User: The target is L-dopachrome isomerase from Synechococcales: MPLINIQASVPAVADANSLLQELSSKLAELLGKPEKYVMTSLQCGVPMTFSGNTEPTCYVEVKSIGALDGSRTQEVSELVCGHIEQNLGIPADRIYIGFEDVPARLWGWNGSTFG

The starting nanobody, numbered sequentially like the target, is: EVQLVESGGGLVQPGGSLRLSCAASGFMFKFWAMSWVRQAPGKGLEWVATIRWDGSKTDYVDSVKGRFTISRDNAKKSLYLQMNSLRAEDTAVYYCARGNKRGLGSMYRGQGTLVTVSS

Predicted starting complex, target first:
């Protein structure tokens, strides 16, 4: 049940669907979650600042039912930052990632919850 | 801390073969697309080939299609380029690079290995 939301200040890219599909596959493998329940999204062209300037920057939300303990958040950060830098040209030191471990009862899908 | 170390270059006659290797460390190799790029004497960088992180898709510059094969071994953190039917125009320093064609100018790459194709 992982969800990745990406907001980036760079213009939209033509291959956004391919970028998101590849990220989905990588996250499913890293987190040990079925890709069936992975959602990825990207919003480009967002007015943003980081360190007081408007150079390229990116904010990511990662939500999951479990799988965010131990070294997993560091591994997800490395994977996501690398993927974004490679595909959007945003340096990793201008990327924030917020992590949220969500109880299954608070995650709705298909008219019900996972909990 | 990211390290890419190429090997396998050398002198070879036209029509010959070489296999290049690249040892990777300091990053999660299995989650990165990997590329070979080359620089002929007095020329700029040319993208040669890319392989998807899981090995499922490859892409090549037209001039090497059917002659070169890119492959990877994620367990050994290694990237390979099998070069067959070599031509003088393939003479270049070959670099292992992290990433795909999209990031050519900003790719992290190793020190390179020289391939010379000469009679």
């Amino acid at each position: 049940m992982p969800l990745i939301n990406i907001q980036a200040s760079v213009p939209a890219v033509a291959d956004a669907n391919s970028l998101l599909q590849e990220l989905s596959s990588k996250l499913a493998e890293l987190l040990g979650k079925p890709e069936k329940y992975v959602m990825t999204s990207l919003q480009c062209g967002v007015p943003m600042t980081f360190s007081g300037n408007t150079e390229p920057t990116c904010y990511v939300e990662v939500k999951s039912i479990g799988a965010l303990d131990g070294s997993r958040t560091q591994e997800v950060s490395e994977l996501v930052c690398g993927h974004i830098e490679q595909n959007l040209g945003i340096p990793a030191d201008r990327i924030y990632i917020g992590f949220e471990d969500v109880p299954a009862r608070l995650w709705g899908w298909n008219g019900s919850t996972f909990g | 801390e990211v390290q890419l170390v190429e090997s396998g270059g050398g002198l070879v006659q036209p029509g010959g073969s070489l296999r290049l290797s690249c040892a990777a460390s300091g990053f999660m190799f299995k989650f990165w697309a990997m590329s070979w790029v080359r620089q002929a004497p007095g020329k700029g960088l040319e993208w040669v080939a890319t392989i998807r992180w899981d090995g499922s898709k490859t892409d090549y510059v037209d001039s090497v299609k059917g002659r070169f094969t890119i492959s990877r071994d994620n367990a050994k953190k290694s990237l390979y380029l099998q070069m067959n039917s070599l031509r003088a125009e393939d003479t270049a320093v070959y670099y292992c690079a992290r990433g795909n064609k999209r990031g050519l100018g900003s790719m992290y790459r190793g020190q390179g290995t020289l391939v010379t194709v000469s009679s």

Expert: All structures and binding effects here are computed predictions, presumably reasonable but not measured.

User: What do p.Phe31Glu and p.Trp53Leu do to the binder?

Expert: Phe31 in CDR1 rests against target Lys26, Glu29, Leu30 and Leu79, and Trp53 in CDR2 against target Glu22, Ser25, Lys26 and Glu29. Predicted binding is far weaker. No reliable pose emerges, perhaps because glutamate suits the leucine patch poorly.

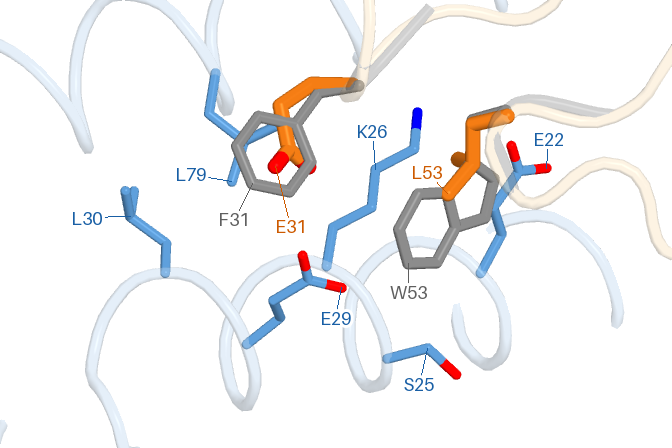
Mutations p.Phe31Glu and p.Trp53Leu are overlaid on the earlier pose near target Lys26 and Leu79, with old side chains gray, new ones orange and target residues blue. Dashes in these pictures mark polar contacts in a single prediction; the text follows the consensus of the predictions, so the two can differ.

User: And p.Asn100Tyr with p.Arg102His, in CDR3?

Expert: Asn100 grazes target Gln86, while Arg102 forms a salt bridge with target Asp15 and hydrogen-bonds to Asn87. The predicted effect is about neutral, so the start remains the working design. Tyr100 bonds to target Glu22, possibly offsetting the losses at His102, which only brushes Gln86.

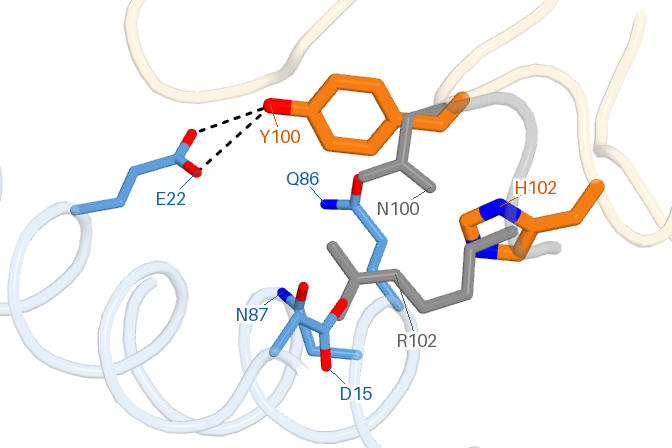
Mutations p.Asn100Tyr and p.Arg102His appear with target Asp15, Glu22 and Asn87.

User: What about p.Phe27Lys, p.Met28Asn and p.Phe31Glu?

Expert: In CDR1, Phe27 skims target Glu78, Met28 lies against Glu75, Glu78 and Leu79, and Phe31 covers the leucine patch. The calculation strongly disfavors this candidate. It cannot be placed reliably, plausibly because three hydrophobic side chains turn polar.

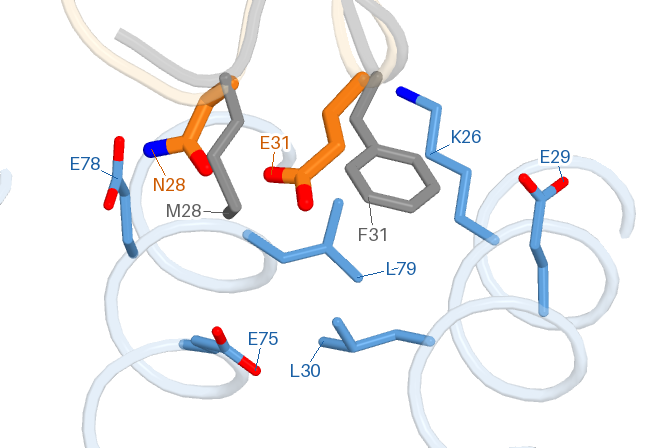
Mutations p.Met28Asn and p.Phe31Glu are overlaid on the earlier pose near target Glu78 and Leu79.

User: How do p.Ala33Val, p.Gly99Phe and p.Arg102Thr fare?

Expert: Ala33 and Gly99 hardly reach target Gln86, and Arg102 holds target Asp15 and Asn87. Predicted binding is stronger, making this the working design. Val33 and Phe99 make backbone hydrogen bonds to Gln86, while Thr102 grazes target Gly89. Binder Arg52 and Lys101 gain salt bridges to target Glu22 and Asp15, respectively, which may outweigh the lost bridge.

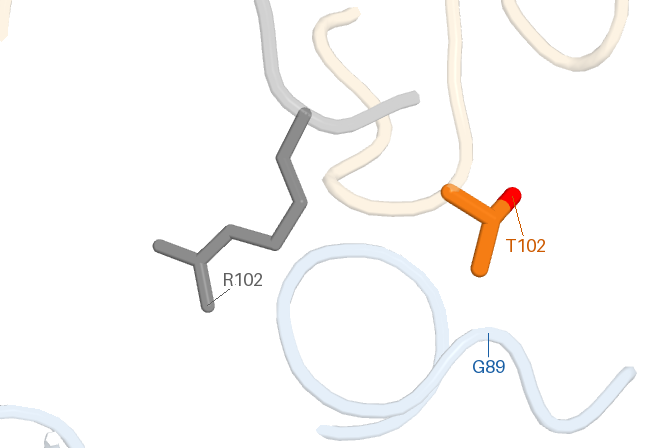
Mutation p.Arg102Thr appears beside target Gly89, with the old binder overlaid on the new pose.

User: What follows from p.Phe31Gln, p.Val33His and p.Trp53Gln?

Expert: Phe31 and Trp53 both touch target Lys26, and Val33 bonds to target Gln86. This candidate scores far below the working design. Gln31 still reaches target Leu79 and His33 keeps the backbone bond, but Gln53 scarcely meets Lys26. Lost aromatic packing is a likely cause.

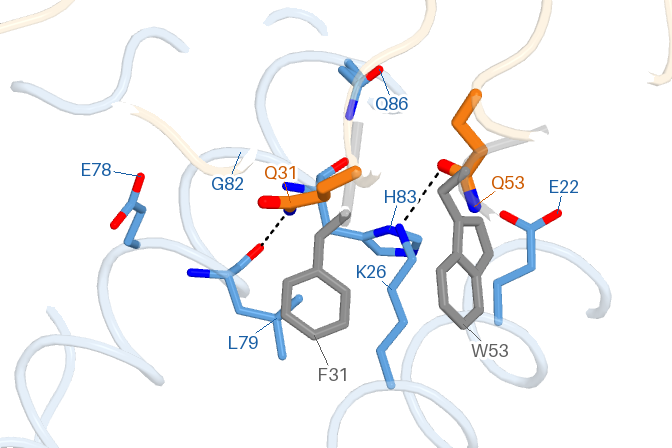
Mutations p.Phe31Gln and p.Trp53Gln appear with target Lys26 and Leu79.

User: And p.Met28Phe, p.Trp32Tyr and p.Val33Ala?

Expert: Met28 touches target Glu78 and makes a backbone bond to it, Trp32 covers target Gly82 and Gln86, and Val33 bonds to Gln86. The predicted effect is strongly negative. Phe28 lacks the Glu78 bond, but Tyr32 adds one to target Glu85 and Ala33 keeps its own, so the contacts hardly explain the drop.

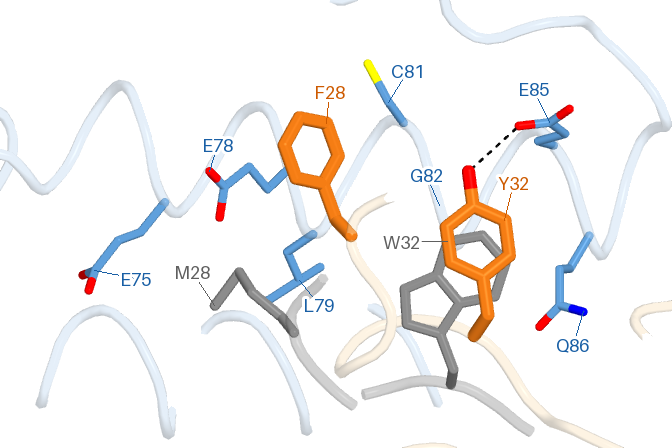
Mutations p.Met28Phe and p.Trp32Tyr appear with target Glu78 and Glu85.

User: What about p.Val33Gly with p.Trp53Asp?

Expert: Val33 bonds to target Gln86, while Trp53 bonds to target Glu22 and leans on Ser25 and Lys26. The calculation favors this pair, which joins the working design. Gly33 keeps the backbone bond, and Asp53 forms a salt bridge with Lys26 as binder Phe31 trades that lysine for target Glu78 and Gln86. Charge pairing probably contributes.

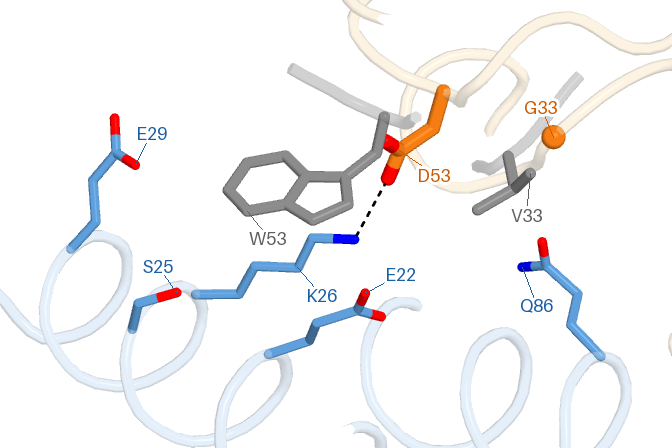
Mutations p.Val33Gly and p.Trp53Asp appear with target Lys26 and Gln86.

User: How about p.Gly33Ala, p.Thr102Arg and p.Ser106Arg?

Expert: Gly33 bonds to target Gln86, Thr102 brushes target Leu88 and Gly89, and Ser106 in CDR3 has no steady partner. Predicted binding is much weaker. Ala33 keeps the bond, Arg102 pairs with target Asp15 and Arg106 with target Asp93, leaving the loss unexplained.

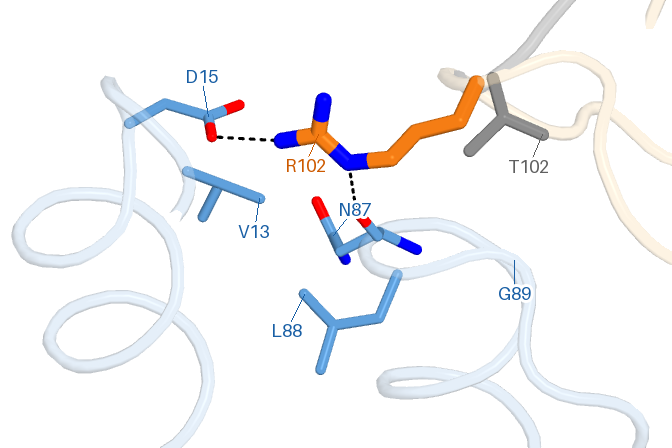
Mutation p.Thr102Arg appears with target Asp15, Asn87 and Leu88.

User: And p.Gly33Ala and p.Thr102Arg with p.Gly103Leu?

Expert: Gly33 and Thr102 start with those same contacts, and Gly103 has no lasting one. These mutations are predicted to weaken binding greatly. No dependable pose shows why.

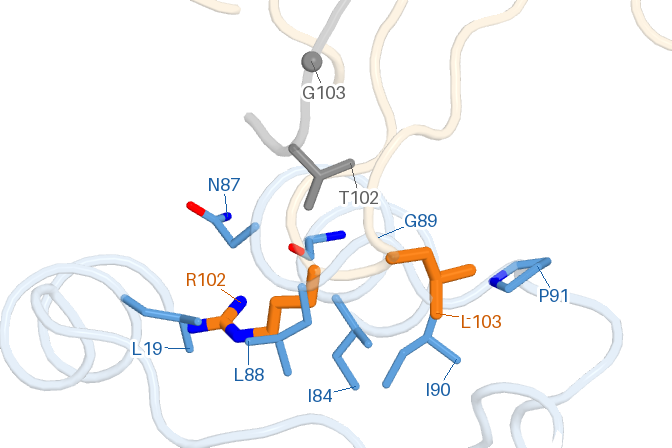
Mutations p.Thr102Arg and p.Gly103Leu are overlaid on the earlier pose near target Leu88 and Pro91.

User: What about just p.Thr102Arg and p.Gly103Leu?

Expert: Thr102 skims target Leu88 and Gly89, while Gly103 is unengaged. The pair scores far below the working design. Arg102 bridges to target Asp15 and Glu22, Leu103 grazes Gly89, and binder Arg52 loses Glu22. The arginines may compete for that carboxylate here.

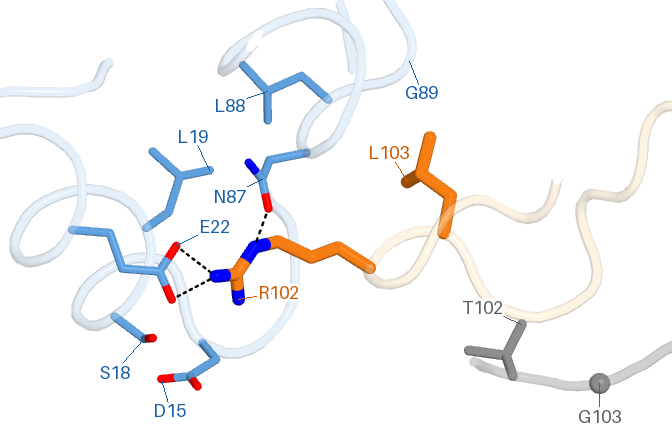
Mutations p.Thr102Arg and p.Gly103Leu appear near target Asp15 and Glu22, with the old binder overlaid on the new pose.

User: What do p.Phe31Asn, p.Arg98Leu and p.Phe99Pro do?

Expert: Phe31 sits against target Glu78 and Leu79, Arg98 in CDR3 pairs with target Glu85, and Phe99 brushes Gln86. The candidate is heavily disfavored by the calculation. Its placement is uncertain; lost packing, lost charge pairing and proline's rigidity could each contribute.

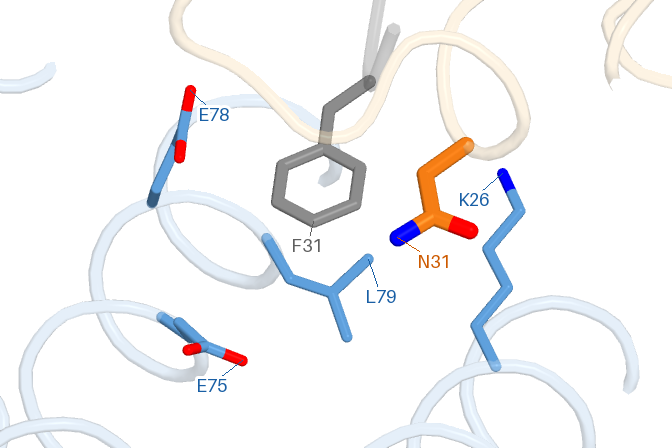
Mutation p.Phe31Asn appears with target Glu78 and Leu79.

User: And p.Phe31Tyr, p.Trp32Phe and p.Gly33His?

Expert: The old residues line a target helix: Phe31 at Glu78 and Leu79, Trp32 at Gly82, Glu85 and Gln86, and Gly33 at Gln86. Predicted binding is far weaker. The pose shifts, with Tyr31 bonding to target Glu29, Phe32 lacking the Glu85 contact and His33 pressing on Gln86. Ring shape or bulk may spoil the fit.

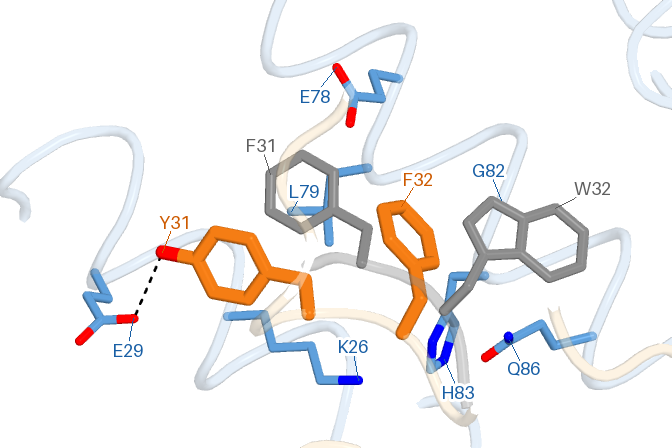
Mutations p.Phe31Tyr and p.Trp32Phe appear with target Glu29, Leu79 and Gly82.

User: How do p.Phe31Gln, p.Arg52Ile and p.Thr102Ser fare?

Expert: Phe31 covers target Leu79, Arg52 in CDR2 pairs with target Glu22, and Thr102 skims Gly89. The predicted effect is sharply negative. No trustworthy pose results, perhaps because both a ring and a salt bridge disappear.

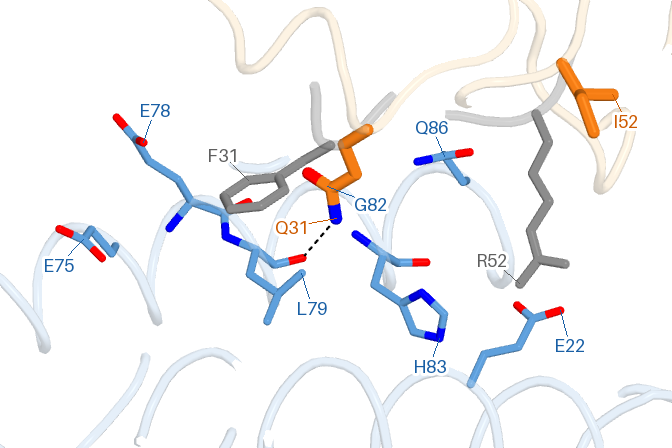
Mutations p.Phe31Gln and p.Arg52Ile appear with target Glu22 and Leu79.

User: What about p.Trp32Tyr, p.Arg52Gln and p.Arg98Leu?

Expert: Trp32 lies over target Gly82, while Arg52 and Arg98 pair with target Glu22 and Glu85. This set is predicted to weaken binding severely. The pose is unresolved, plausibly because both glutamates lose their positive partners.

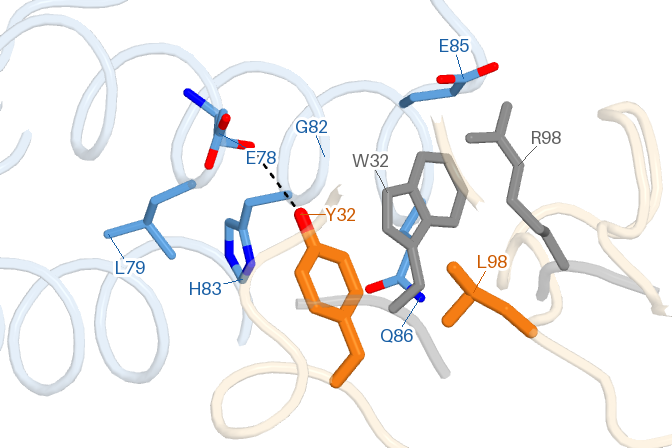
Mutations p.Trp32Tyr and p.Arg98Leu appear with target Gly82 and Glu85.

User: And p.Trp32Asp, p.Gly33Tyr and p.Phe99Leu?

Expert: All three old residues meet target Gln86, Phe99 only faintly, and Trp32 also covers target Gly82 and Glu85. The candidate scores far below the working design. It finds no convincing pose; Glu85 may repel the aspartate, and tyrosine may crowd the helix.

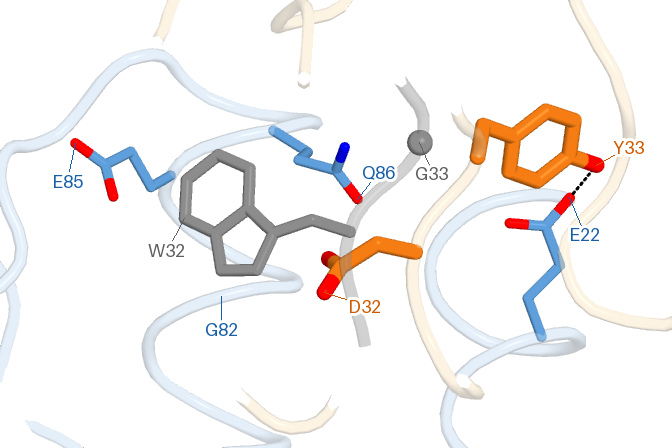
Mutations p.Trp32Asp and p.Gly33Tyr appear with target Glu85 and Gln86.

User: What about p.Phe99Gly, p.Gly103Leu and p.Ser106Arg?

Expert: Phe99 grazes target Gln86, and Gly103 and Ser106 lack steady contacts. These mutations are predicted to strengthen binding and enter the working design. In a shifted pose, Gly99 brushes target Glu85, Leu103 rests on target Glu85 and Pro91, and Arg106 bridges to target Glu55 and Asp93. This wider CDR3 contact probably outweighs the backbone bonds lost at Gln86.

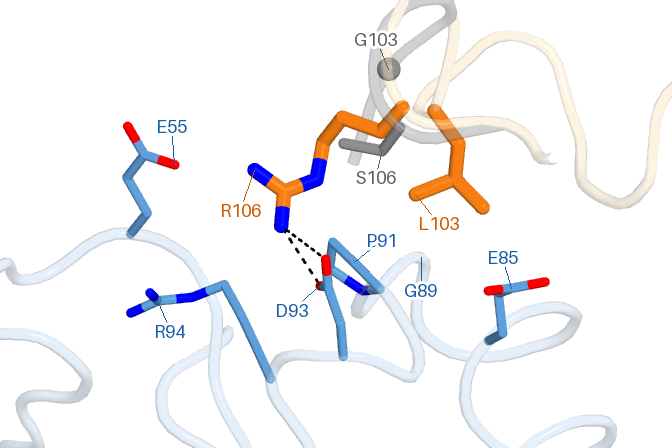
Mutations p.Gly103Leu and p.Ser106Arg appear near target Glu55, Pro91 and Asp93, with the old binder overlaid on the new pose.

User: And p.Trp32Tyr, p.Gly33Ala and p.Thr102Met?

Expert: Trp32 now bonds to target Glu78 and covers Cys81, Gly82, Glu85 and Ala92, while Gly33 and Thr102 skim target Gln86 and Gly89. Predicted binding is essentially unchanged, so the working design stays. Tyr32 keeps the bond but loses Cys81 and Ala92. Added packing may compensate, from Ala33 on Gln86 and Met102 on target Asn87 through Gly89.

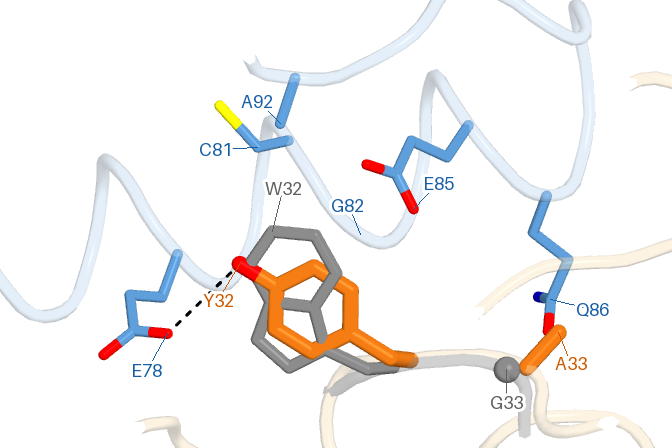
Mutations p.Trp32Tyr and p.Gly33Ala appear with target Glu78, Cys81 and Gln86.

User: Which design ranks highest overall?

Expert: The one carrying p.Ala33Gly, p.Trp53Asp, p.Arg102Thr, p.Gly103Leu and p.Ser106Arg, whose predicted binding is far stronger than the start's: EVQLVESGGGLVQPGGSLRLSCAASGFMFKFWGMSWVRQAPGKGLEWVATIRDDGSKTDYVDSVKGRFTISRDNAKKSLYLQMNSLRAEDTAVYYCARGNKTLLGRMYRGQGTLVTVSS

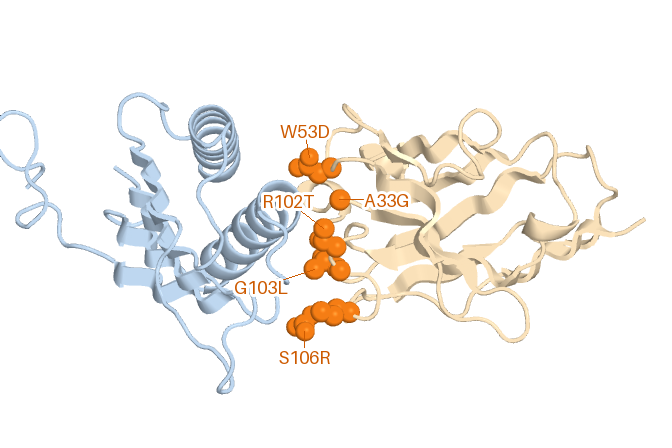
The final complex shows the target in pale blue and the binder in pale orange, with side chains that differ from the start as orange spheres.

User: What does this target want from a binder?

Expert: The predictions favor hydrophobic and aromatic side chains, binder Met28, Phe31 and Trp32, along the target helix from Glu75 to Glu85, plus binder Leu103 against target Pro91. Around these they favor complementary charges: binder Arg52 for target Glu22, Asp53 for target Lys26, and Arg106 for target Glu55 and Asp93.

They disfavor candidates that replace binder Phe31, remove Arg52 or Arg98, put a ring at position 33 or restore Arg102. Because the mutations come in groups, each preference is an inference, and context matters: Leu103 and Arg106 each appear in disfavored candidates with Arg102, yet both belong to the top-ranked design.